# Substitutions in an antibody Fv designed against an HPr-like phosphocarrier protein

The surface covered by the starting antibody was a helical face of the catabolite repression HPr-like protein, a phosphocarrier protein from Salipaludibacillus. It combined aromatic side chains and glutamines with closely spaced acidic and basic residues.

Target sequence: MEKKLMFCIPKGGFTVRESLEFVNFNSSFECEVSVVKNNRTINAKSILGTLSLLSTSKSGEELMIHLNGEDAEYASQQIARFIDKKITKANSKLDFSKPVESWL

Starting Fv sequence: VH: EVQLVESGGGLVQPGGSLRLSCAASGFTFSDYEMNWVRQAPGKGLEWVANISRSGAYIYYVDSVRGRFTISRDNAKNSLYLQMNSLRAEDTAVYYCAREAVDENGYYSPYFDYWGQGTLVTVSS VL: DIQMTQSPSTLSASVGDRVTITCRASQSIYTKLAWYQQKPRKAPKLLIYKASTLQSGVPSRFSGSGSGTEFTLTISSLQPDDFATYYCQQYYIYPLTFGGGTKVEIK

Modelled complex:
């Protein structure tokens, strides 16, 4: 089963701690989890790859998360909320009212 | 004390529109995902829509997609449901429901607090 | 979508009886299941989450069990206050879905 999830890098970007939390969270799923940026695909369960990608990503940049496996739909819904929690924590003055219905 | 108070229900003709509101108090509203759940008279519960904390992620049951719009205003501690192109089968009590926080680090959308409901009747 | 099939639809029992309500999922939901009690003209009340964890303030005569696709709610000794309709709900994936309900009537 294949799922795709889009998000924008929130204000302040990802810290090293947040990137490690993201990798650990992604590693809990059975499906393959990848981050796609500018036609480059990184294993989101890889600490080095994910940290390198997120540490060089700036606020407002768009990333795609690609999931492939039996639990892909569950994982996509869980990852969306992980990211949404960071948007809320960013104490943003940016307009996040652009709701995105997750394609399922 | 957590409170959820729905309003905006009433009688409306088929094809009409109605806007439901839910006023939240007793908790930090912006920390919670919110849901609408409905119950037709004498029938069971049907989940209608979910909105994430920021509003970035929204889910609908298929029967209302394209007709209903869930939204929230975190500054006003308020949840909304805009209902357009109403049909007879939309007749129900509509509940505002607060999603529980997490279950061992995972989102677990079960509902720990519910409002008392507001009745929507769609009838010619 | 995950269909939740609840049985029986109606159940009559006497005070003191042991009551069991069954809920089946069309695919594995692991332990992502909640149970609710609803009395006439009232909102549902959460009883159990994670299939078997009792919500705070719920009497210990209520218990839940199961995982995967088969789940049960048990009331060990039915009390007059337990006259209500009971619903199961899966929360594994959207759309969230409920069972059809079980009305428990006191004989």

Structures and binding effects alike came from computation, not from measurement. Antibody residues are marked heavy or light, and numbering is sequential along each chain. Each mutant was built from the best design so far, called the parent sequence, and compared with it.

In the starting model, heavy S52, R53, S54 and Y57 of CDR-H2 gathered around target D84, and heavy E33 formed a salt bridge with target R81. In CDR-H3, heavy Y106 lay against target F25, S28, F29 and Q78, while heavy Y107 met target Q78 and R81. Light Y92, I93 and Y94 of CDR-L3 covered target E73, Y74, Q77 and R81.

## Heavy A56R/Y107D

This pair was predicted to be strongly deleterious. In the parent sequence, heavy A56 of CDR-H2 only grazed target D84, P99 and V100, whereas heavy Y107 made a backbone hydrogen bond to target Q78 and rested against target R81. The mutant could not be placed reliably on the target. Losing the ring beside the arginine may have mattered, as may adding a long charged side chain at heavy 56, but the two effects could not be separated. Neither substitution was kept.

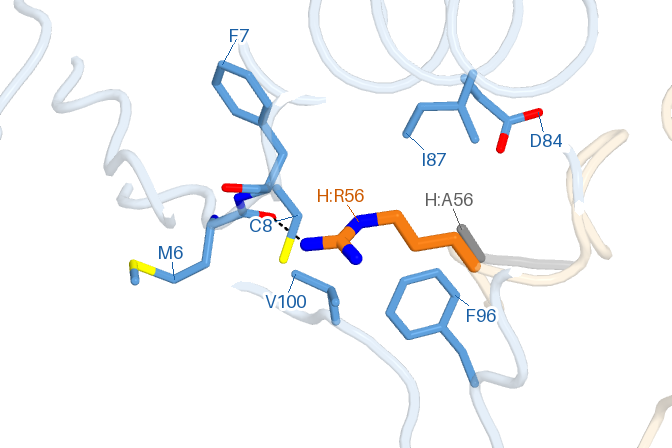
Heavy A56R near target D84, I87, F96 and V100, with the old side chain in gray, the new one in orange and target residues in blue. Only one of the repeated predictions is pictured each time, with dashes for its possible hydrogen bonds; only those that persist from model to model count as bonds in the text.

## Light Y94F

Removing the hydroxyl from light Y94 was expected to enhance affinity. The tyrosine had packed against target Q77 and R81 and hydrogen-bonded to the latter. Phenylalanine kept the packing, gave up that bond and made a backbone hydrogen bond to target Q77. A hydroxyl must shed water to enter an interface, and this one may not have repaid the cost. Light F94 entered the parent sequence.

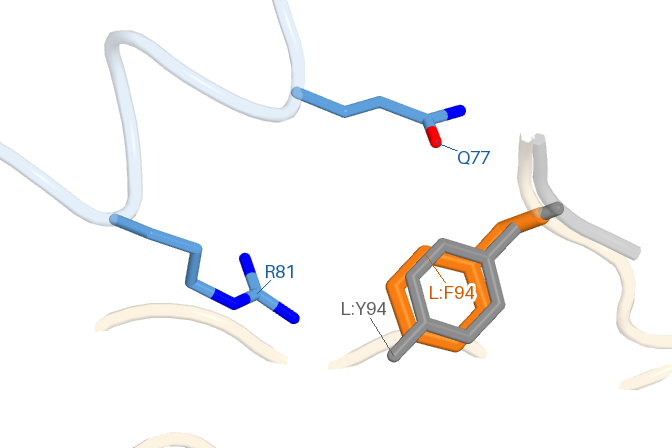
Light Y94F with target Q77 and R81.

## Light Y92H

Histidine at light 92 was expected to reduce affinity sharply. The original CDR-L3 tyrosine lay against target Y74, and no dependable binding arrangement emerged for the mutant. The smaller, more polar ring was perhaps a poor replacement in this aromatic contact. Light Y92 stayed.

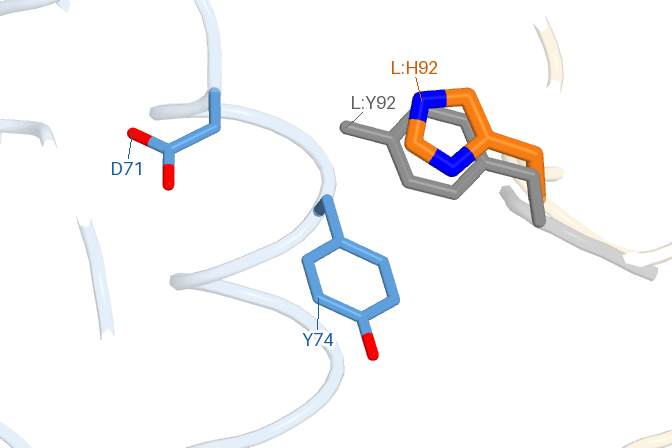
Light Y92H with target D71 and Y74.

## Light K32Y

The prediction for light K32Y, in CDR-L1, was strongly deleterious. The lysine had made only marginal contact with target Y74, and the mutant's position on the target was uncertain. So faint a contact did not explain so large an effect. The lysine was retained.

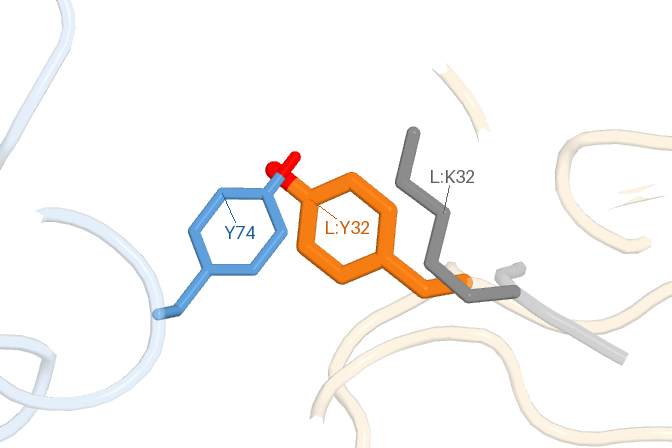
Light K32Y beside target Y74.

## Heavy S54D

A large reduction in affinity was expected from heavy S54D. The serine had hydrogen-bonded to target D84 through both its backbone and its side chain. The mutant gave no trustworthy model of the complex, but replacing a small hydrogen-bond donor with a carboxylate next to another carboxylate would plausibly remove a bond and add repulsion. The parent sequence was unchanged.

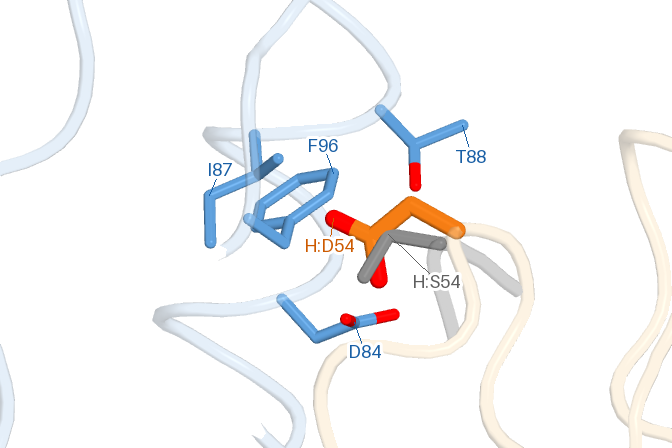
Heavy S54D with target D84, I87, T88 and F96.

## Heavy R53D

Reversing the charge at heavy 53 was predicted to be highly deleterious. The arginine made a backbone hydrogen bond to target D84 and touched target T88, while sitting close to the like charge of target K85. Aspartate might have paired with that lysine, yet the mutant had no reliable placement. One possible reason was that it brought negative charge into the loop holding target D84. The substitution was dropped.

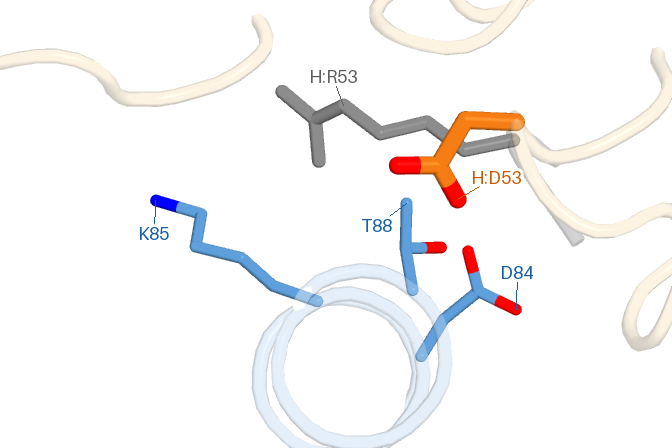
Heavy R53D with target D84, K85 and T88.

## Heavy Y57F and light K32R/F94Y

Together these substitutions were expected to reduce affinity. Heavy F57 kept the tyrosine's contacts with target A80 and D84 and added target L5, I83 and V100. Light R32 packed against and hydrogen-bonded to target Y74, which the lysine had scarcely reached. Light Y94 still held target Q77 but exchanged packing on target R81 for a hydrogen bond.

Elsewhere, heavy Y106 lost contact with target F29 and Q78. That loss and the reversal of light Y94F may have outweighed the new contacts, although no substitution was isolated here. None was carried forward.

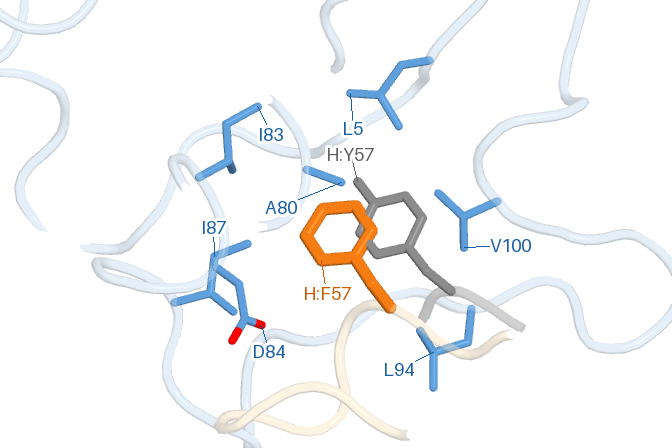
Heavy Y57F with target L5, A80, I83, D84 and V100.

## Light Y92M

Methionine at light 92 was predicted to be severely deleterious. It removed the ring that rested on target Y74, and the resulting complex could not be modelled with confidence. Since histidine had also fared badly, neither a small polar ring nor a flexible hydrophobic chain seemed able to stand in for tyrosine. Light Y92 was again kept.

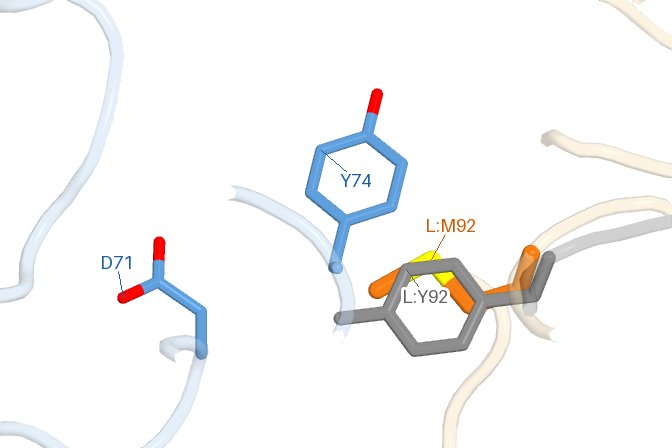
Light Y92M with target D71 and Y74.

## Heavy S108L and light F94Y

Lower affinity was expected for this double mutant. Heavy 108, in CDR-H3, had no consistent target contact as either serine or leucine. Light Y94 preserved the backbone hydrogen bond and packing with target Q77 but no longer lay against target R81. The antibody shifted, separating heavy Y59 from target Q77 and heavy Y106 from target F29 and Q78. The result fitted a preference for phenylalanine over tyrosine at light 94, though an indirect effect of the leucine remained possible. Both substitutions were discarded.

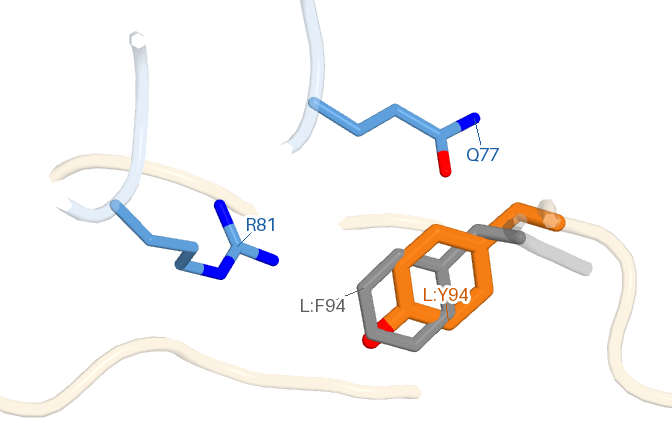
Light F94Y with target Q77 and R81.

## Heavy A56Y

Heavy A56Y was predicted to be beneficial. In the parent sequence, the alanine touched target F96. Tyrosine instead packed against target C8 and I87 and hydrogen-bonded to target E62, extending the interface onto the strands beside the helical face. Its long, hydroxyl-tipped ring apparently suited this partly nonpolar, partly acidic patch well enough to offset the loss of contact between heavy Y106 and target Q78. Heavy Y56 joined light F94 in the parent sequence.

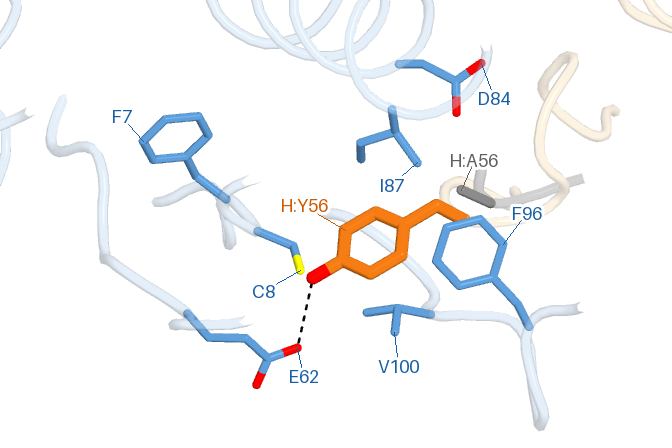
Heavy A56Y with target C8, E62, I87 and F96.

## Heavy E33S and light F94M

This combination was expected to enhance affinity. Heavy E33, in CDR-H1, had packed against target R81 and formed a salt bridge with it, but also lay near the like charge of target D84. Serine only brushed the arginine. Light M94 reproduced the phenylalanine's backbone hydrogen bond and packing with target Q77.

Heavy Y107 gained a hydrogen bond to target R81, heavy R53 was no longer close to the charge of target K85, and light I93 lost its packing on target Q77. Relief of repulsion near target D84 may have been worth more than the salt bridge, but the paired change could not establish this. Both substitutions were carried forward.

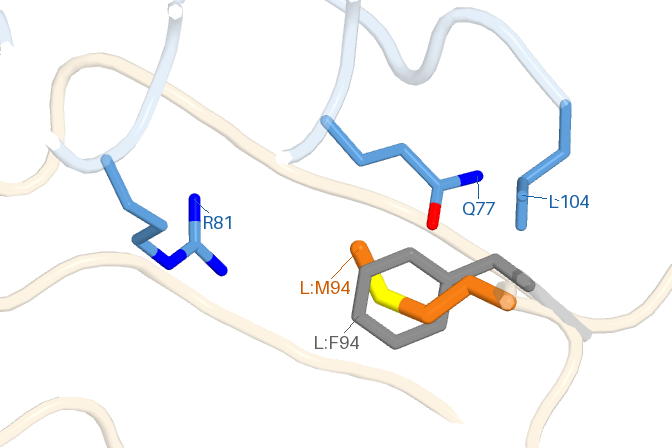
Light F94M with target Q77, R81 and L104.

## Heavy R53G/Y106R and light M94F

The predicted effect of this triple mutant was beneficial. Heavy G53 kept the backbone hydrogen bond to target D84 while giving up the arginine's packing on target D84, K85 and T88 and its hydrogen bond to T88. Heavy R106 hydrogen-bonded to target S28, as the tyrosine had, and leaned on target F29 instead of F25. Light F94 held target Q77 just as methionine did.

The antibody settled into a different position. Heavy Y56 traded packing on target F7 for target M6 and E62, heavy Y57 reached target I83, and heavy N50 and Y107 lost hydrogen bonds to target R81. Glycine's flexibility might have helped CDR-H2 fit, but the gain could be assigned only to the set. All three entered the parent sequence.

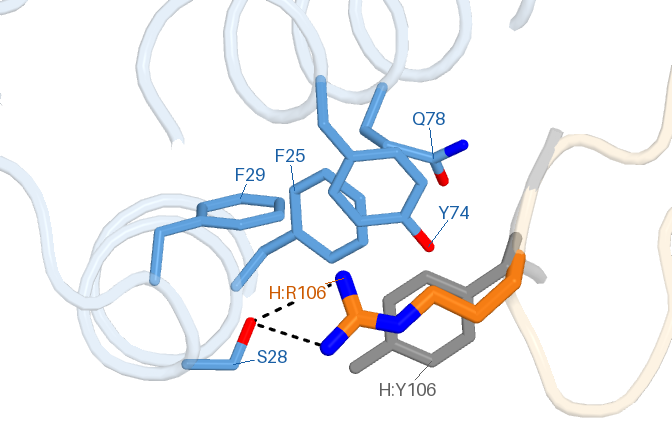
Heavy Y106R with target F25, S28, F29, Y74 and Q78.

## Heavy S33D

Aspartate at heavy 33 was expected to reduce affinity. Where serine had hardly touched target R81, it restored a salt bridge, but it also returned a negative charge to the neighborhood of target D84. Together with the earlier removal of glutamate, this suggested that an acid here cost more than its salt bridge supplied. Heavy S33 remained.

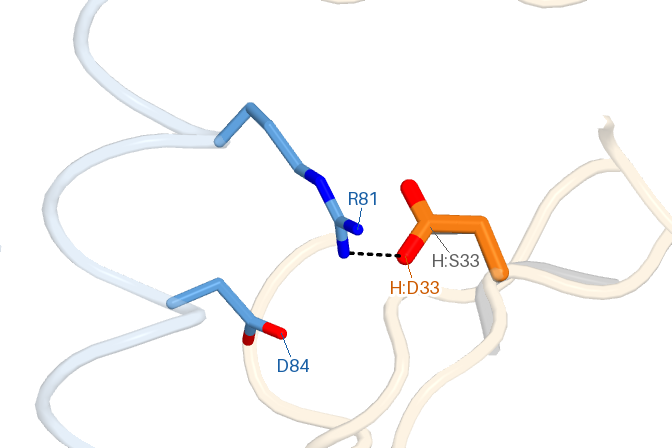
Heavy S33D with target R81 and D84.

## Heavy S54Y

Heavy S54Y was predicted to be strongly deleterious. Tyrosine kept the backbone hydrogen bond to target D84 and packed against target D84 and K85, but lacked the serine's side-chain bond to D84 and its contact with target I87.

As the antibody moved, heavy G53 lost its bond to target D84 and heavy Y56 left target M6 and C8. Heavy Y56 found target D84 and F96 instead, and heavy E99 formed a salt bridge with target R81, but these did not compensate. The ring was probably too bulky for the serine's place, and it was not kept.

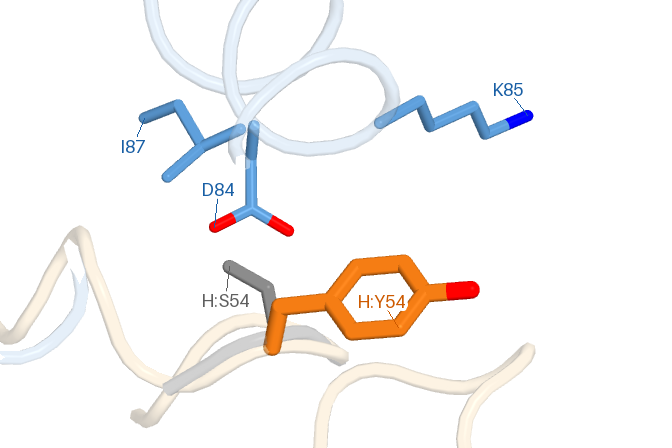
Heavy S54Y with target D84, K85 and I87.

## Heavy S54K and light F94A

These substitutions were expected to reduce affinity greatly. Heavy K54 retained the backbone bond to target D84, packed against it and hydrogen-bonded to the backbone of target K85. It lost the serine's side-chain bond to target D84 and its packing on target I87. Light A94 kept its backbone bond to target Q77 but no longer packed there.

The antibody shifted, and heavy Y56 gave up target M6, C8 and E62 for a backbone hydrogen bond with target L94, while heavy Y57 met target L94 and F96. The outcome agreed with the other replacements of heavy S54, though losing the light-chain ring may also have contributed. Neither was adopted.

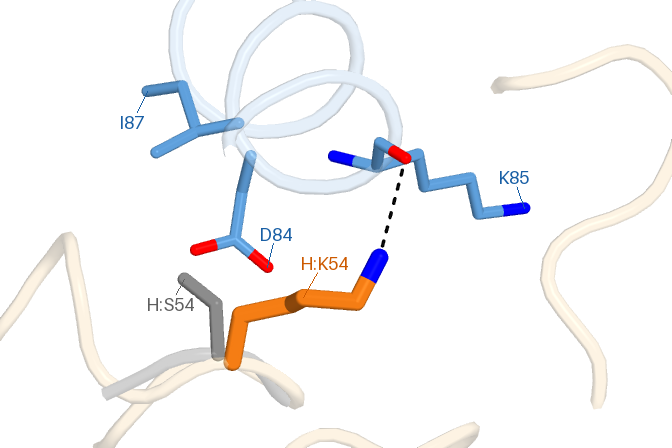
Heavy S54K with target D84, K85 and I87.

## Heavy E33S/R53G/A56Y/Y106R and light Y94F

The best design overall carried these five substitutions. It was expected to have much higher affinity than the starting Fv, and its interface was modelled with confidence.

Final Fv sequence: VH: EVQLVESGGGLVQPGGSLRLSCAASGFTFSDYSMNWVRQAPGKGLEWVANISGSGYYIYYVDSVRGRFTISRDNAKNSLYLQMNSLRAEDTAVYYCAREAVDENGRYSPYFDYWGQGTLVTVSS VL: DIQMTQSPSTLSASVGDRVTITCRASQSIYTKLAWYQQKPRKAPKLLIYKASTLQSGVPSRFSGSGSGTEFTLTISSLQPDDFATYYCQQYYIFPLTFGGGTKVEIK

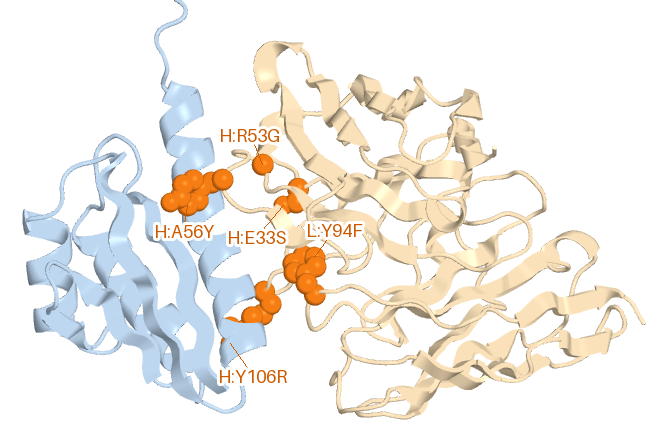
The whole final complex, with the target in pale blue, the antibody in pale orange and side chains that differ from the start as orange spheres.

The predictions favored a CDR-H2 that held target D84 with small, neutral residues: the hydroxyls of heavy S52 and S54 and the backbones of heavy G53 and S54. Beside them, large aromatic side chains covered the adjoining surface, with heavy Y56 reaching target M6, C8, E62 and I87, and heavy Y57 lying on target L5, A80, I83 and D84. In CDR-H3, heavy D102 formed salt bridges with target R81 and K85, heavy Y107 engaged target Q78 and R81, and heavy R106 met target S28 and F29, although none of these three positions was varied alone.

On the light chain, the predictions favored tyrosine at 92 against target Y74, next to light I93 on target E73, Y74 and Q77. Light 94 did best with a sizeable nonpolar side chain on target Q77, either phenylalanine or, in one combination, methionine. The changes to avoid, by the same predictions, were acids near target D84 at heavy 33, 53 or 54, large side chains at heavy 54, histidine or methionine at light 92, and tyrosine at light 32 or 94.